Engineer: The target is a HEPN domain-containing protein from Pyrobaculum: MPPVHPKWLERHVRHMEEALRGAERGDAQWACYNAYVAVRALLMGLQGYDPYAPLPLLTALPSLVKKVVGNPAEGVLECAYCLERRLHDPDAVKCVKCADVISQALFPASTQWAR

The starting nanobody is: QVQLVESGGGLVQPGGSLRLSCAASGFTFSSYSILSMGWFRQAPGQGLEAVAAISVITGITYYADSVKGRFTISRDNSKNTLYLQMNSLRAEDTAVYYCAASRVSALGNPQYYSYWGQGTLVTVSS

Folding the sequences together gives this model.
């Protein structure tokens, strides 16, 4: 996979920080919104989207994860469904954990990179 | 400013054990500025290899296949320190070991690690 454009990574990092801050203060809606956007930013970067163009936001998160990962582990896909659903039924802890699980699956360890 | 300082490297015989430490400063885990930490190694004339990593958020760990069952990554949040317990050491474990920290949940992907220590040499030799 090519490197993610720096702007998408910065958006991912900023939104993850906001999600964690929201969870710490008990703001589940803010935590879940930011966790969702953080994951979506990373997926957009992995697909090579122009970070300065209007976003095509119509694709559901589980479908986007399948497109980028191909054959995601069941737990990763479950987290994508959870994060999408929790926009309407927020649970700060679940949202943050699901965002972390999805993010880890997008960047598996690469010993080829180390070489 | 984030700083990482490794210690605990040295010379050990095959089958021996070492414990590496990485003292971190310039951040706290409650600031959410660091989401993953890990150990990477580079043998002479080789590329960088991910050894072990841990998520700050979930505690999920990664281990390279070559070290599974022999190495254990852990953290002591009160001391702001990352550890690598290395057991049943082999000659092929000889390398400079680096502690690293990432602003993202990159685990074993070194391209997303922003902060690196100076390295500590581990030599496994009879």
């Amino acid at each position: 996979m090519p490197p993610v454009h720096p702007k998408w990574l910065e958006r991912h990092v900023r939104h993850m920080e906001e999600a964690l801050r929201g969870a710490e203060r008990g703001d589940a809606q803010w935590a879940c919104y930011n966790a969702y956007v953080a994951v979506r930013a990373l997926l957009m970067g992995l697909q090579g989207y122009d970070p300065y163009a209007p976003l095509p936001l119509l694709t559901a998160l589980p479908s986007l994860v399948k497109k980028v990962v191909g054959n995601p582990a069941e737990g990763v896909l479950e987290c994508a469904y959870c994060l999408e659903r929790r926009l309407h039924d927020p649970d700060a802890v679940k949202c943050v954990k699901c965002a972390d699980v999805i993010s880890q699956a997008l960047f598996p360890a690469s010993t080829q990179w180390a070489r | 400013q984030v700083q990482l300082v490794e210690s605990g490297g040295g010379l050990v015989q095959p089958g021996g054990s070492l414990r590496l430490s990485c003292a971190a400063s310039g951040f706290t885990f409650s600031s959410y500025s660091i989401l993953s930490m890990g150990w990477f190694r580079q043998a002479p004339g080789q590329g960088l290899e991910a050894v072990a990593a841990i998520s700050v958020i979930t505690g999920i760990t990664y281990y390279a296949d070559s070290v599974k069952g022999r190495f254990t990554i852990s953290r002591d949040n009160s001391k702001n320190t990352l550890y690598l317990q290395m057991n049943s050491l082999r000659a092929e474990d000889t390398a400079v070991y680096y502690c690293a920290a990432s602003r993202v949940s990159a685990l074993g992907n070194p391209q997303y690690y922003s902060y690196w220590g100076q390295g500590t040499l581990v030599t496994v030799s009879s």

Analyst: All structures and outcomes here are computed predictions, untested by experiment.

Engineer: The first step makes the binder substitutions T58H, N109M and Q111D. What happens?

Analyst: Predicted binding is far weaker, so the start remains the parent, the design we build on. There, Thr58 in CDR2 hydrogen-bonds to target Asp100, and Gln111 in CDR3 rests against target Pro3 and Trp113. The variant cannot be placed reliably, so contacts cannot identify the culprit.

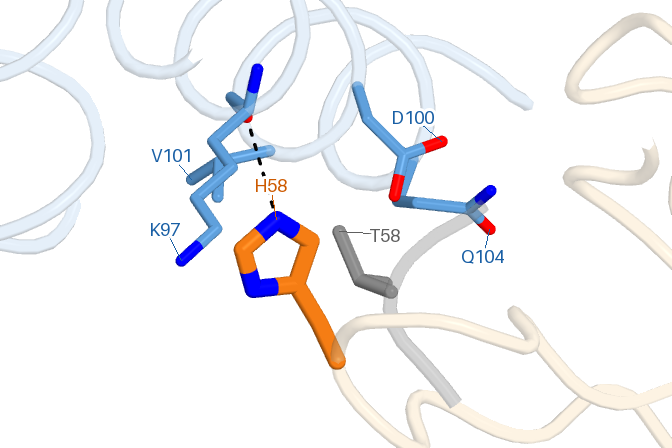
T58H near target Lys97 and Asp100, with the old side chain gray, the new one orange and target residues blue. The close-ups each come from a single predicted structure, whose polar contacts are dashed; some don't hold up in repeat predictions, and the text doesn't count them.

Engineer: What about S33T, L35R and N109L?

Analyst: This ranks higher and becomes the parent. In CDR1, Arg35 keeps leucine's contact with target Met16, reaches target Leu20 and hydrogen-bonds to the backbone of target Val13. Leu109 lies against target Phe107 and Pro108, nonpolar residues that asparagine only grazes. Thr33 makes no lasting contact. The other two seem likelier contributors, but the pose shifts and neither is isolated.

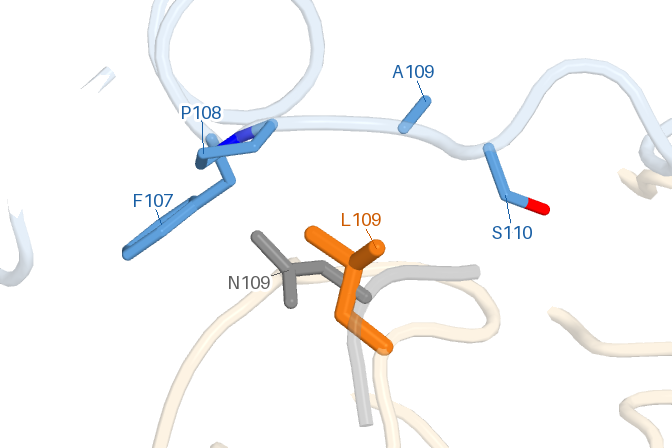
N109L beside target Phe107 and Pro108.

Engineer: And S31Q with S105G?

Analyst: Predicted binding is stronger, and both carry forward. Gln31 has no stable partner. In CDR3, Ser105's hydrogen bond to target Asp100 gives way to one from the Gly105 backbone to target Gln104. In the shifted pose, binder Arg35 forms a salt bridge with target Asp100 and a hydrogen bond with target His12. Removing the serine hydroxyl may free that acid to pair with arginine.

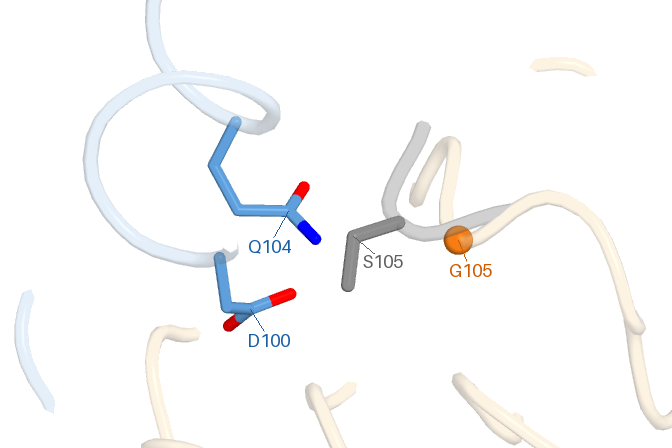
S105G with target Asp100 and Gln104.

Engineer: How do T58S and G105P fare?

Analyst: They rank lower than the parent. Pro105 trades glycine's backbone hydrogen bond for packing against target Ser103, Gln104 and Phe107. Ser58 still bonds to target Asp100, but both it and binder Ile57 lose touch with target Lys97. The losses may outweigh the new packing.

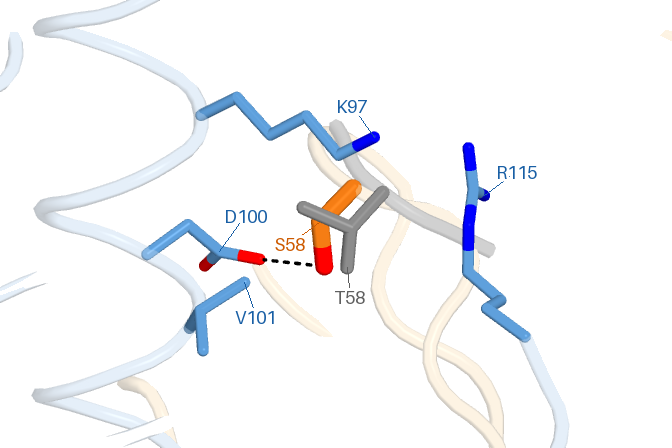
T58S near target Lys97, Asp100 and Val101.

Engineer: Suppose T58S comes with I60V instead.

Analyst: The predicted effect is negative, so the parent stays. Each substitution trims a carbon from CDR2. Ser58 loses threonine's contact with target Lys97, while Val60 keeps target Gln104 but no longer reaches target Val101. Looser packing along this helix is a plausible cause.

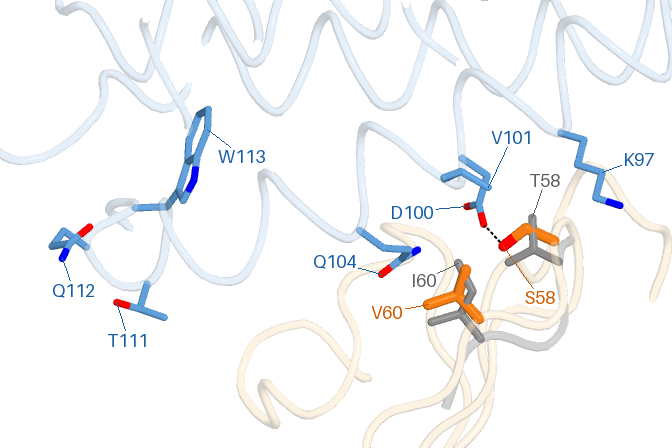
T58S and I60V with target Lys97, Asp100, Val101 and Gln104.

Engineer: And I60V paired with G105P?

Analyst: That pair is predicted to diminish binding and is dropped. Proline again meets target Ser103, Gln104 and Phe107, but Val60 misses target Val101. The pose also moves, and binder Thr58 loses its hydrogen bond to target Asp100, which may add to the cost.

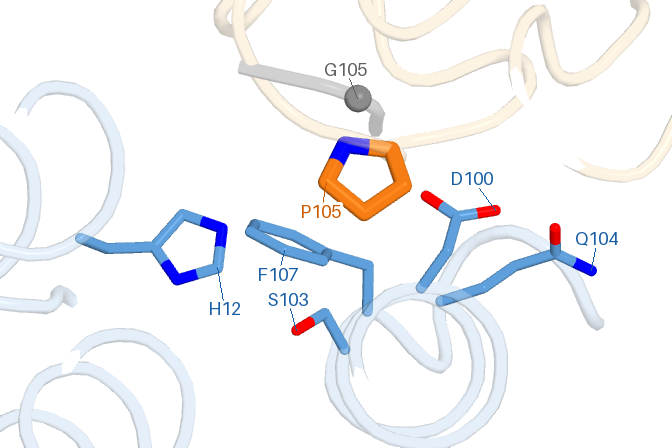
G105P beside target Ser103, Gln104 and Phe107.

Engineer: What do T58S and G108R do?

Analyst: Predicted binding is about the same, and the parent is kept. Ser58 preserves the hydrogen bond to target Asp100, and binder position 108 has no steady partner as glycine or arginine. This suggests that the hydroxyl at 58 matters more than threonine's methyl.

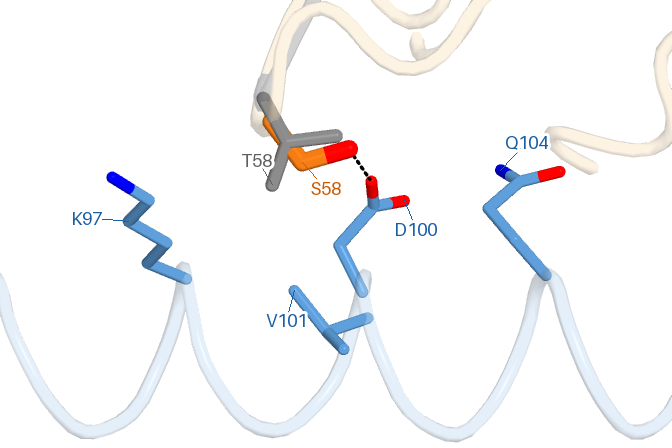
T58S near target Lys97 and Asp100.

Engineer: This step combines S30T, S102A, G105P and G108S. How does it compare?

Analyst: It ranks far lower and is discarded. Pro105 packs as before, Thr30 only brushes target Glu24, and binder positions 102 and 108 still lack stable contacts. Binder Phe29, Ile57 and Ile60 lose target Glu24, Lys97 and Val101, respectively, though the contacts do not clearly explain so large a drop.

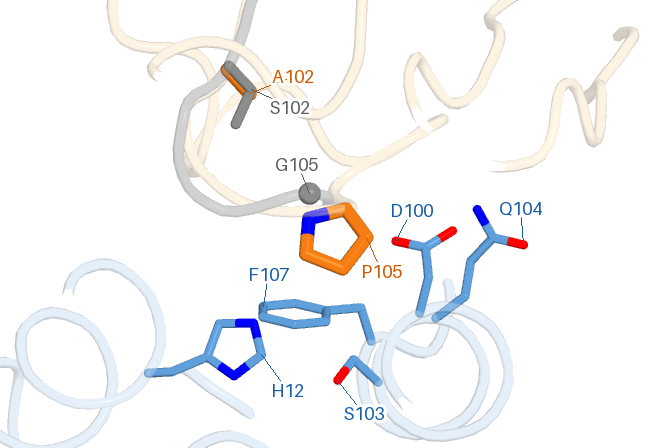
G105P and S102A with target Ser103, Gln104 and Phe107.

Engineer: What about R35Q, G105S and L109I?

Analyst: The predicted effect is roughly neutral, so nothing carries forward. Gln35 keeps target Met16 but gives up arginine's links to target His12 and Asp100. Meanwhile, Ser105 hydrogen-bonds to target Asp100 and Gln104, and Ile109 leans on target Phe107. These gains may compensate, with serine replacing arginine as the acid's partner.

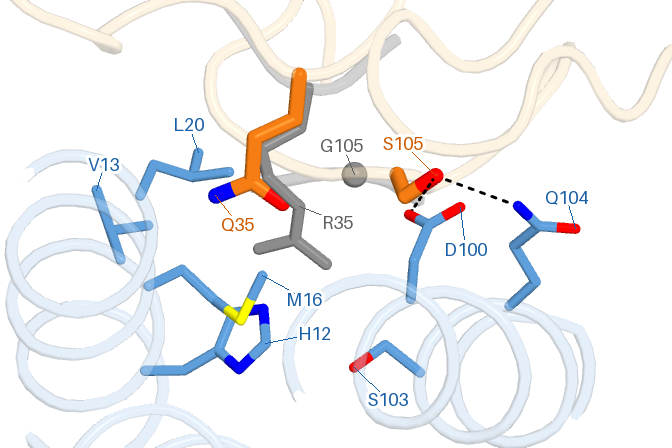
R35Q and G105S with target His12, Met16, Asp100 and Gln104.

Engineer: And F29R, T61I, Y62R and G108A?

Analyst: Predicted binding is weaker, and the parent stands. Arg62 and Ala108 gain contact with target Trp113, in a loop, while Ile61 has no steady partner. Arg29 loses phenylalanine's contact with target Glu24, and in the shifted pose binder Ile60 and Val104 leave target Gln104 and Val13. The loop gains apparently do not repay these losses on the helices.

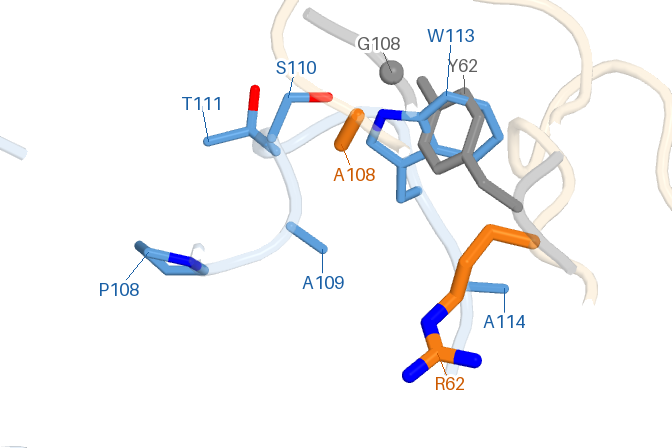
Y62R and G108A near target Ala109 and Trp113.

Engineer: What comes of S30T, Q31S, G105P and S114D?

Analyst: The predicted effect is strongly negative, so none is kept. Pro105 makes its usual contacts, while the other new residues touch the target faintly at most. The pose moves, and binder Ile57 and Thr58 lose target Lys97. No single cause is evident.

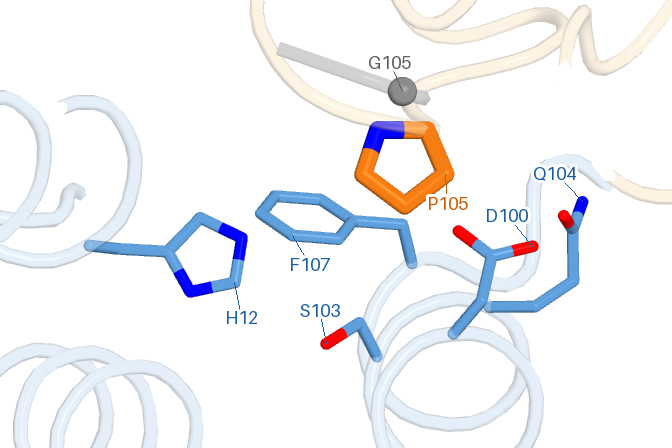
G105P with target Ser103, Gln104 and Phe107.

Engineer: How about R35W, V104I, G108R and L109I?

Analyst: This ranks far lower, leaving the parent in place. Trp35 sits against target His12 and Met16 but cannot form arginine's salt bridge. Ile104 keeps valine's partners, Arg108 bonds to the backbone of target Pro108, and Ile109 skims target Trp113. Unlike the Gln35 variant, this one offers target Asp100 no serine at binder position 105 in compensation, which may contribute.

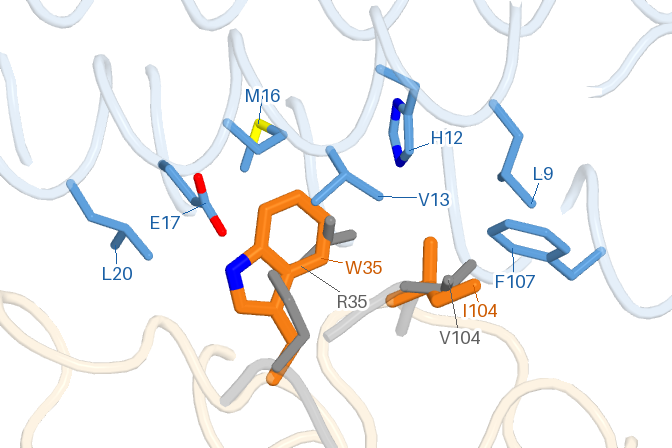
R35W and V104I among target Leu9, His12, Val13, Met16 and Phe107.

Engineer: What happens with Y32I, T58S, I60V and G105P?

Analyst: The set is predicted to boost binding and becomes the parent. Ser58 holds target Asp100 through both side-chain and backbone hydrogen bonds, Val60 keeps target Val101, and Pro105 covers target Ser103, Gln104 and Phe107. In the shifted pose, binder Ser36 gains a hydrogen bond to target Gln104.

Those three substitutions rank lower in every pairing, so the gain may need all three together, or Y32I, or both. Neither Tyr32 in the previous parent nor Ile32 contacts the target steadily, so any role there is probably indirect.

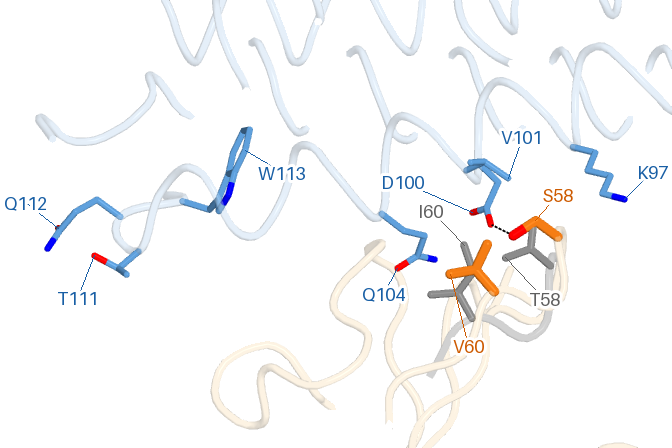
T58S and I60V beside target Asp100, Val101 and Gln104.

Engineer: And S36A, S58T, V60I and V104I?

Analyst: Predicted binding is much weaker, so the parent holds. Ala36 lacks the hydroxyl that bonds to target Gln104, and Thr58 touches target Asp100 without serine's hydrogen bonds. Ile60 moves from target Val101 to Gln104, and Ile104 loses target Leu9. Threonine bonds well in earlier parents, so its failure here may reflect the altered pose.

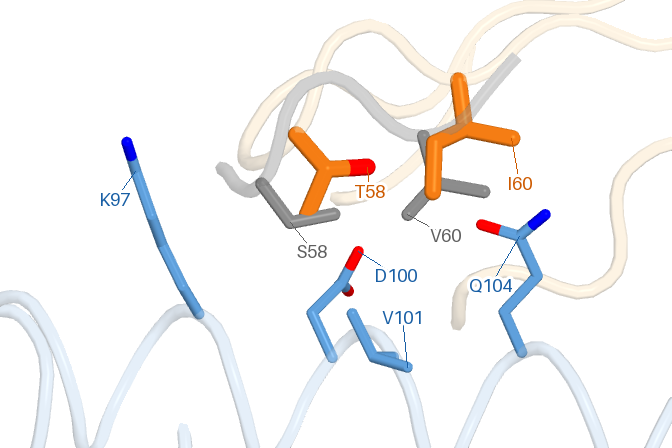
S58T and V60I with target Asp100, Val101 and Gln104.

Engineer: What do T33K, S36Y and S58K give?

Analyst: They rank far lower and are not kept. No dependable pose emerges, so the new contacts are unknown. In the parent, Thr33 only grazes the target, while Ser36 and Ser58 bond to target Gln104 and Asp100. Much larger residues may not fit where those serines sit.

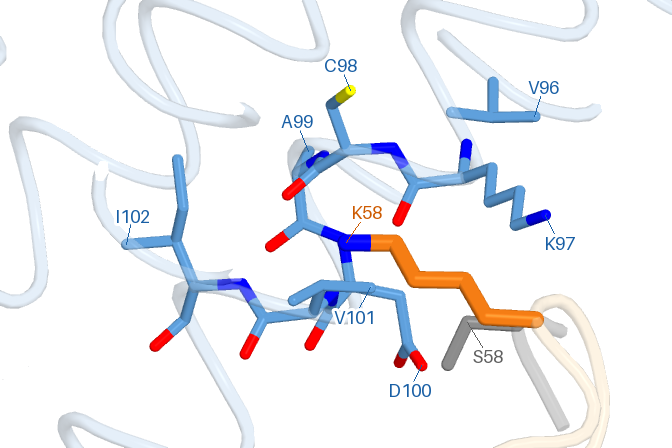
S58K laid onto the parent's pose, near target Lys97, Asp100 and Val101.

Engineer: Which design is best overall?

Analyst: The current parent, carrying S31Q, Y32I, S33T, L35R, T58S, I60V, S105P and N109L, ranks far higher than the start and has a confidently predicted interface.

Its sequence is: QVQLVESGGGLVQPGGSLRLSCAASGFTFSQITIRSMGWFRQAPGQGLEAVAAISVISGVTYYADSVKGRFTISRDNSKNTLYLQMNSLRAEDTAVYYCAASRVPALGLPQYYSYWGQGTLVTVSS

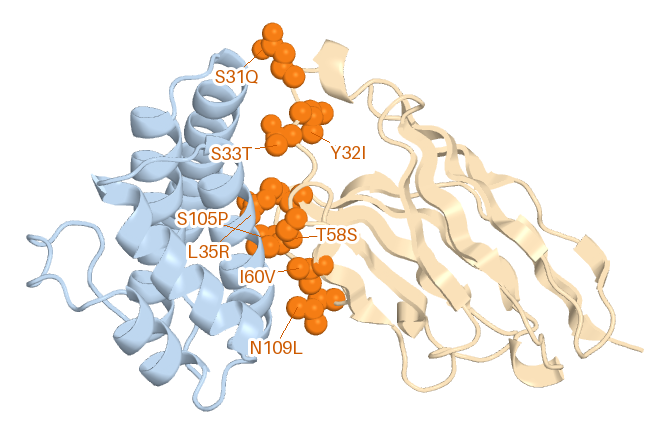
The final complex, with the target pale blue, the binder pale orange and side chains that differ from the start as orange spheres.

Engineer: What does this target want from a binder?

Analyst: The predictions favor polar partners for target Asp100 and Gln104. On the binder, that means Arg35 for the salt bridge and small hydroxyl-bearing side chains at 36, 55 and 58.

Around them, they favor nonpolar packing: binder Ile57 on target Leu20 and Val96, binder Val60 on target Val101, and binder Val104, Pro105, Leu107 and Leu109 across target Leu9, Gln104, Phe107 and Pro108. Binder Tyr112 and Ser114 engage the target loop around Trp113 and Arg115.

They disfavor combinations that put bulky residues at binder positions 36 and 58, take a partner from target Asp100 without replacement, or trade helix contacts for loop contacts. Binder Pro105 packs alike in higher- and lower-ranking designs, so it is favored only together with the substitutions that accompany it in the best one.